Biochemist: The target is bacterial hypoxanthine phosphoribosyltransferase: MKRVVFDQEAIARRVAEMGQEIATAYPDDTKLLVLGLLKGSFIFLADLVRQIPRPLHVDFLVASSYGSGTVTSGEVRLLYDPEATIEGRHVILVEDIIDSGTTLNRLVPLLRERKPASLELCALLHKRVAEDLVLEPRWVGFDAPREFLVGYGLDHAEDYRHLPYIASL

The starting minibinder is: GNEEKEEIREYLEELMEEAEEVWDVAYAKYKKLYFKMVDNGGKPEDVKAAAEAKKPVFKVKAIIKAIEKAYAAL

Structure prediction before any mutation:
Amino acid sequence: MKRVVFDQEAIARRVAEMGQEIATAYPDDTKLLVLGLLKGSFIFLADLVRQIPRPLHVDFLVASSYGSGTVTSGEVRLLYDPEATIEGRHVILVEDIIDSGTTLNRLVPLLRERKPASLELCALLHKRVAEDLVLEPRWVGFDAPREFLVGYGLDHAEDYRHLPYIASL
Amino acid sequence: GNEEKEEIREYLEELMEEAEEVWDVAYAKYKKLYFKMVDNGGKPEDVKAAAEAKKPVFKVKAIIKAIEKAYAAL
């Protein structure tokens, strides 16, 4: 571990700000469906939803890359498909980090096919060299440095997810 | 030699910082126009404005990737 990039206090402060931004982005009577993309988002999701002071439901997605080709996966499959009805809901997809954007670009069309009333993306971290995103994140916690990041749900070979801060390796 | 590689490495790091600053400005402008387009229902003038603002983001992204490749080759 080379350095702490975002400490616990900085993360908590930013997550609280994002919760308020989300709460004010929708009409008062709108019930939100917040979907966490597991595993990496699990800590961010838990902290974020407690900072959104309005009615909401929480559910999850677990996706896998399912490659048939040489370079990139040609498909994404949902290992866990949310039980919540997506049709007609105001959906916020929650991601820990947008690095390449490949998983999102495959997942977002699948969610759009279910005809939510709206679909927005909230990411804790965003890297500058992401692919051409099919859905730009409306809320971003931090611009991520180029370094490989761990902690606060982010892992290296399943390690470091539990750290209360984000560090570079 | 190793000293020449270190000088090139330092130069690439400086160039990367400059490119990242340019990217940040271009992306912020693009993102503002992108959400204007979305929030206004995709009017043709908004679509065109977002598409034009996206071009410099891609140009700088290509520069950043080239710098990363050069850095990795040292």

Structural biologist: All structures and effects on binding here come from prediction, not from laboratory measurement.

Biochemist: Is the binder's K61V variant predicted to bind more strongly than the starting design?

Structural biologist: Yes, it appears to, and it becomes the baseline. On helix 2, Lys61 rests against the target's Val129 and hydrogen-bonds to its Ala130 backbone. Valine keeps only the Val129 contact, suggesting that a compact hydrophobic group suits this spot. Other contacts also shift, with binder Glu20 losing its salt bridge to target Arg128.

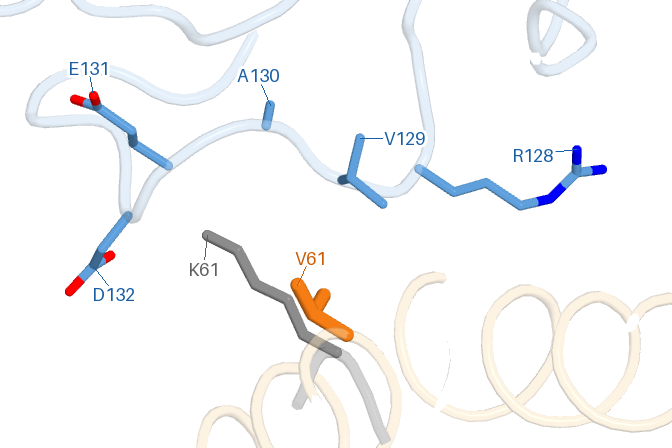
K61V, with the old side chain gray, the new one orange, and target residues including Val129 and Ala130 blue. Each close-up shows one of several predicted models, with close polar atoms joined by dashes; the text follows the consensus of the predictions, so the two can differ.

Biochemist: Would D24Q likely compromise the binder's hold?

Structural biologist: Yes, the predicted hold is far weaker, so Asp24 stays. This helix 1 residue forms a salt bridge with target Arg128, despite the target's nearby Asp143. Glutamine loses the bridge and only grazes Asp143, and the binder shifts position. The attraction apparently outweighs the repulsion.

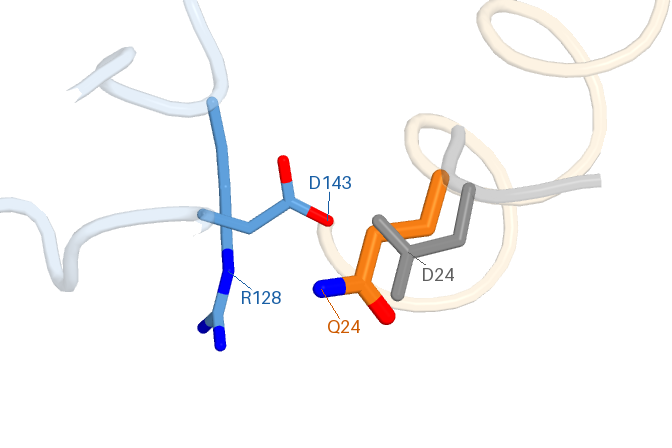
D24Q beside target Arg128 and Asp143.

Biochemist: What should F58R do to target engagement?

Structural biologist: Stronger engagement is predicted, and the mutation joins the baseline. Phe58 on helix 2 lies against target Glu131 and Asp132, whereas arginine makes a salt bridge to Asp132, plausibly a better match for an acidic loop. Binder Lys65 also pairs with Glu131, and binder Glu20 regains its bridge.

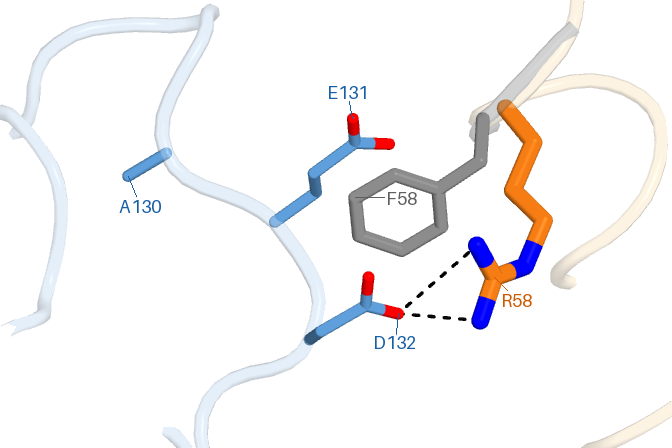
F58R with target Ala130, Glu131 and Asp132.

Biochemist: Is R58N, at that same position, predicted to bind more strongly?

Structural biologist: No, it is expected to bind more weakly, so Arg58 remains. Short, neutral asparagine loses the bridge to target Asp132 and finds no lasting partner, which supports a role for charge and reach. Binder Ile64 also comes away from target Val129.

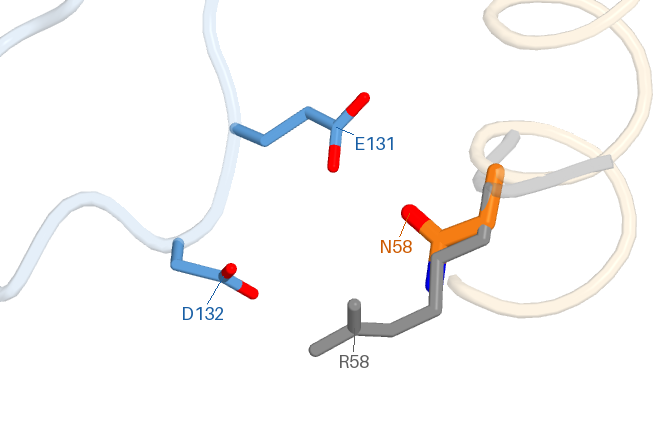
R58N near target Glu131 and Asp132.

Biochemist: Would V38K be likely to loosen the hold?

Structural biologist: Unlikely; the modelled hold tightens, making this the new baseline. Val38 on helix 1 only brushes target Arg138. Lysine reaches the target's strand, hydrogen-bonding to the Leu119 backbone and forming a salt bridge with Glu120. That seems to outweigh having like charges close together: Lys38 near Arg138, and binder Asp39 near Glu120.

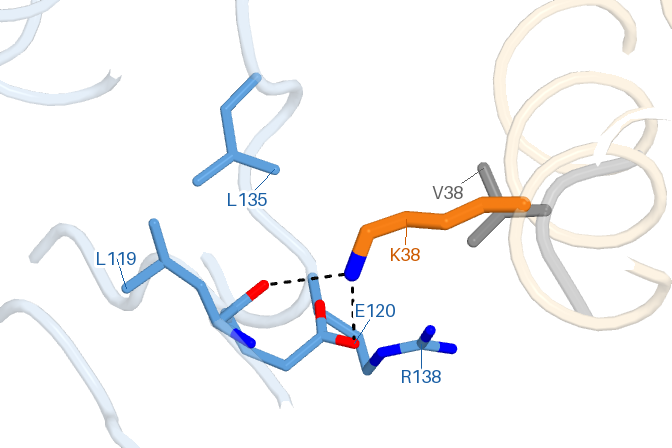
V38K with target Leu119, Glu120 and Arg138.

Biochemist: What is the expected consequence of W23Y?

Structural biologist: Probably no change in predicted engagement, so the baseline keeps Trp23. From helix 1, tryptophan contacts target His126, Arg128 and Asp143 and hydrogen-bonds to the Arg128 backbone. Tyrosine retains only the packing against Arg128. New contacts may compensate, as binder Met16 meets target Arg146 and binder Tyr27 hydrogen-bonds to His126.

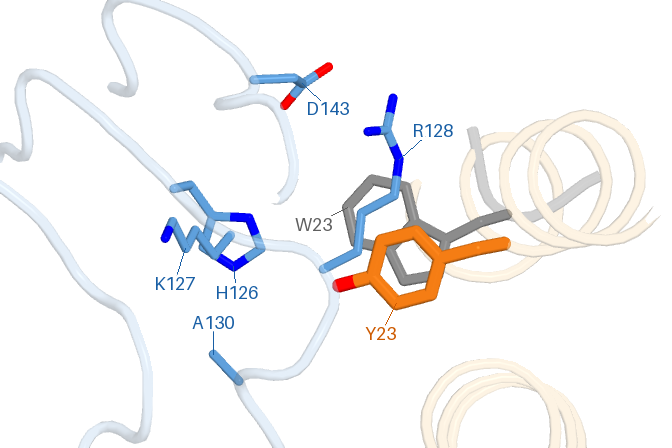
W23Y among target His126, Arg128 and Asp143.

Biochemist: Does the K31I variant look like a stronger binder?

Structural biologist: No, its predicted binding is far weaker, and it is set aside. Lys31 on helix 1 hydrogen-bonds to the backbone of target Pro137 and lies along target Arg138. Isoleucine's side chain cannot donate that bond, which may explain the loss, but the variant cannot be placed reliably enough to read its contacts.

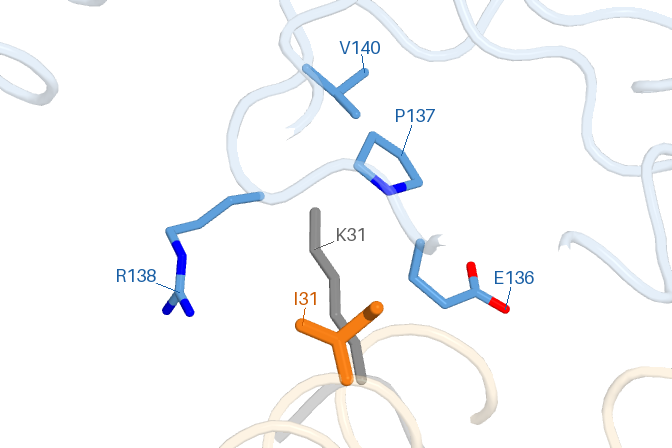
K31I laid onto the baseline's pose, near target Pro137 and Arg138.

Biochemist: Is Y27L likely to weaken the binder's grip?

Structural biologist: Yes, a weaker grip is predicted, so Tyr27 is kept. Its ring, on helix 1, sits against target His126 while its hydroxyl bonds to target Glu136. Leucine, shorter and lacking a hydroxyl, maintains neither contact. Binder Lys31 also stops packing against target Arg138.

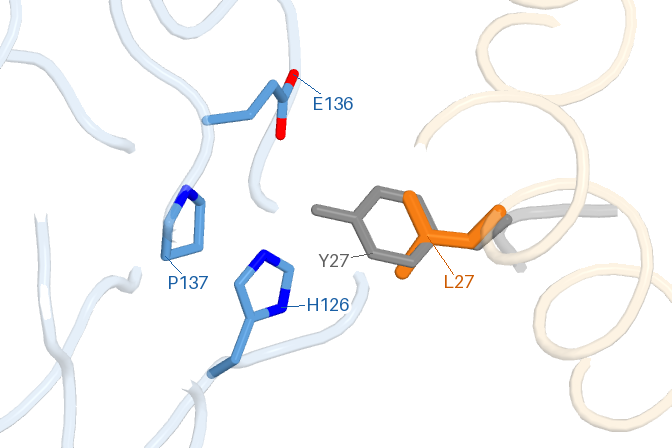
Y27L with target His126, Glu136 and Pro137.

Biochemist: How would K38L affect engagement?

Structural biologist: It is predicted to weaken, and Lys38 stays. Leucine removes the like-charge pairings but gives up the bonds to target Leu119 and Glu120, with nothing stable in their place. As with valine, a nonpolar side chain seems to have little to offer here.

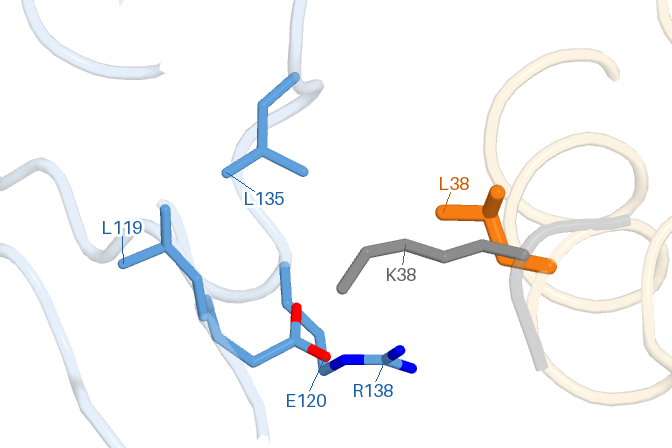
K38L beside target Leu119, Glu120 and Arg138.

Biochemist: Is the F35E variant predicted to bind more tightly?

Structural biologist: No, it is predicted to bind far more weakly, so the baseline stands. Phe35 on helix 1 covers target Glu136, Pro137 and Arg138. Glutamate trades that for a salt bridge to Arg138, and binder Lys38 loses its bond to target Leu119. A charge pair apparently cannot replace the ring's broad packing.

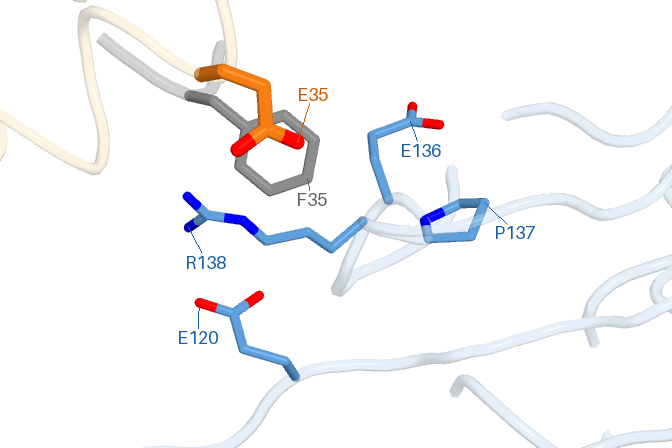
F35E with target Glu136, Pro137 and Arg138.

Biochemist: Would Y71L compromise the hold?

Structural biologist: Unlikely; the computed hold stays about the same, and Tyr71 is retained. On helix 2, it packs against target Arg146 and hydrogen-bonds to it, whereas leucine hardly reaches it. Binder Met16 picks up contact with Arg146, perhaps compensating, although binder Glu20 loses its bridge to target Arg128.

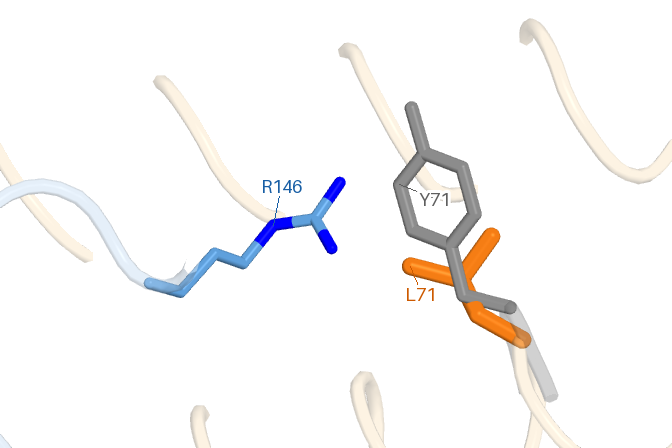
Y71L next to target Arg146.

Biochemist: What is the prediction for Y34V?

Structural biologist: Weaker engagement is expected, so the mutation is dropped. Tyr34 on helix 1 leans on target Glu136 and hydrogen-bonds to its backbone. Valine still touches Glu136 but cannot make the bond, and a new salt bridge from binder Arg58 to target Glu131 seems not to make up for it.

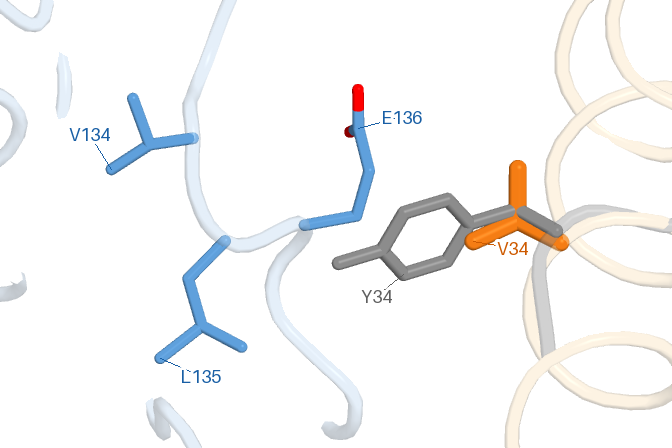
Y34V near target Val134, Leu135 and Glu136.

Biochemist: Is stronger binding predicted for K31W?

Structural biologist: No, predicted binding is much weaker, and Lys31 remains. The variant has no dependable position on the target, so its contacts are unknown. A bulky, rigid ring may be unable to mimic lysine's reach to the target's Pro137 backbone.

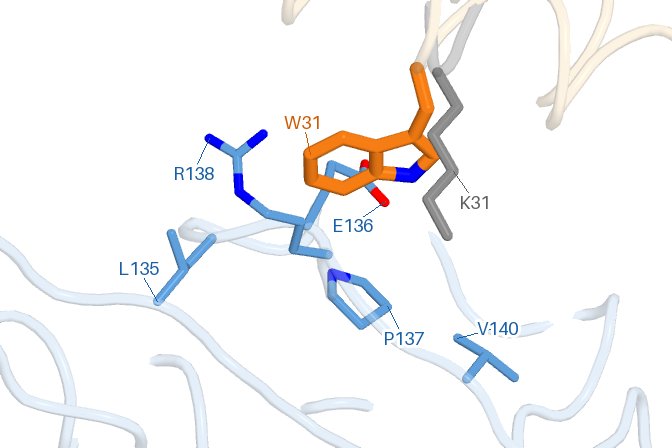
K31W laid onto the baseline's pose, with target Pro137, Arg138 and Val140.

Biochemist: Would Y34K put the hold at risk?

Structural biologist: Yes, the modelled hold is far weaker, so Tyr34 stays. Like valine, lysine touches target Glu136 without the backbone hydrogen bond, and it forms no salt bridge despite its charge. The contacts don't explain why it fares worse than valine.

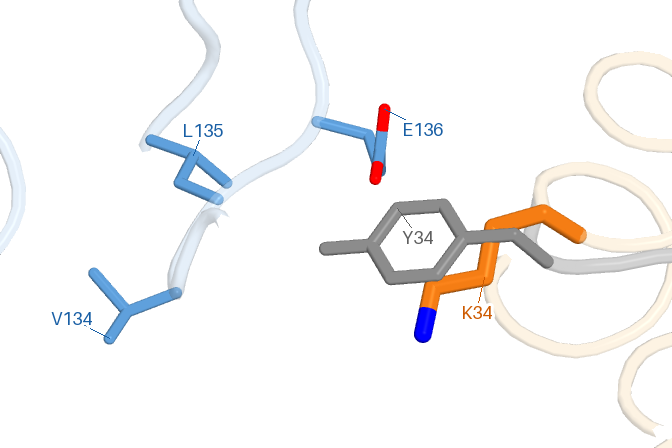
Y34K beside target Val134, Leu135 and Glu136.

Biochemist: What would K31D mean for engagement?

Structural biologist: It is predicted to weaken, leaving the baseline unchanged. Aspartate only skims target Pro137, losing lysine's backbone bond and its packing against target Arg138. This again suggests a need for a long, flexible donor, though why the penalty is milder than with isoleucine or tryptophan is unclear.

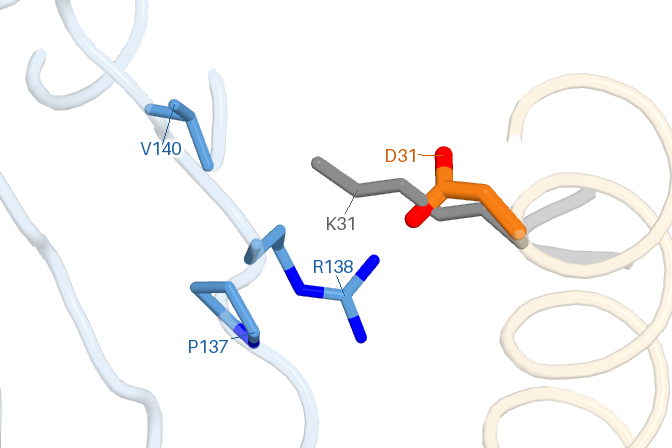
K31D with target Pro137, Arg138 and Val140.

Biochemist: Which variant ranks best overall?

Structural biologist: The one combining K61V, F58R and V38K, which has a confidently modelled interface and is predicted to bind far better than the start.

Its sequence is: GNEEKEEIREYLEELMEEAEEVWDVAYAKYKKLYFKMKDNGGKPEDVKAAAEAKKPVRKVVAIIKAIEKAYAAL

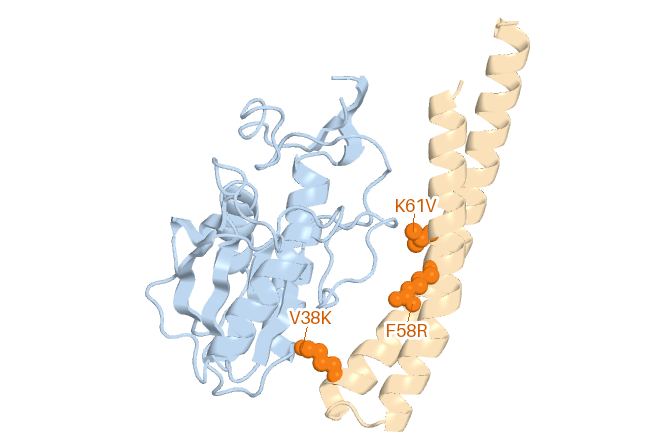
The final complex, with the target pale blue, the binder pale orange, and side chains that differ from the start as orange spheres.

Biochemist: So what does this target want from a binder?

Structural biologist: The predictions favor a helix 1 that combines aromatic packing with well-placed polar groups. Binder Tyr27 and Tyr34 supply rings and hydrogen bonds around target Glu136, and binder Phe35 covers the target's Glu136 to Arg138 stretch. The binder also does best with aspartate at 24 for target Arg128, lysine at 31 for the target's Pro137 backbone, and lysine at 38 for target Leu119 and Glu120.

On helix 2, they favor arginine at 58 facing target Asp132 and a small hydrophobic residue at 61 against target Val129. Binder positions 23 and 71 look more forgiving, at least toward tyrosine and leucine respectively.

They argue against neutralizing the binder's charges at 24, 38 or 58, replacing its Lys31, or giving up its rings at 27, 34 and 35. At 34 and 35, even a charge that complements the neighboring target residue is predicted to be a poor substitute for the ring.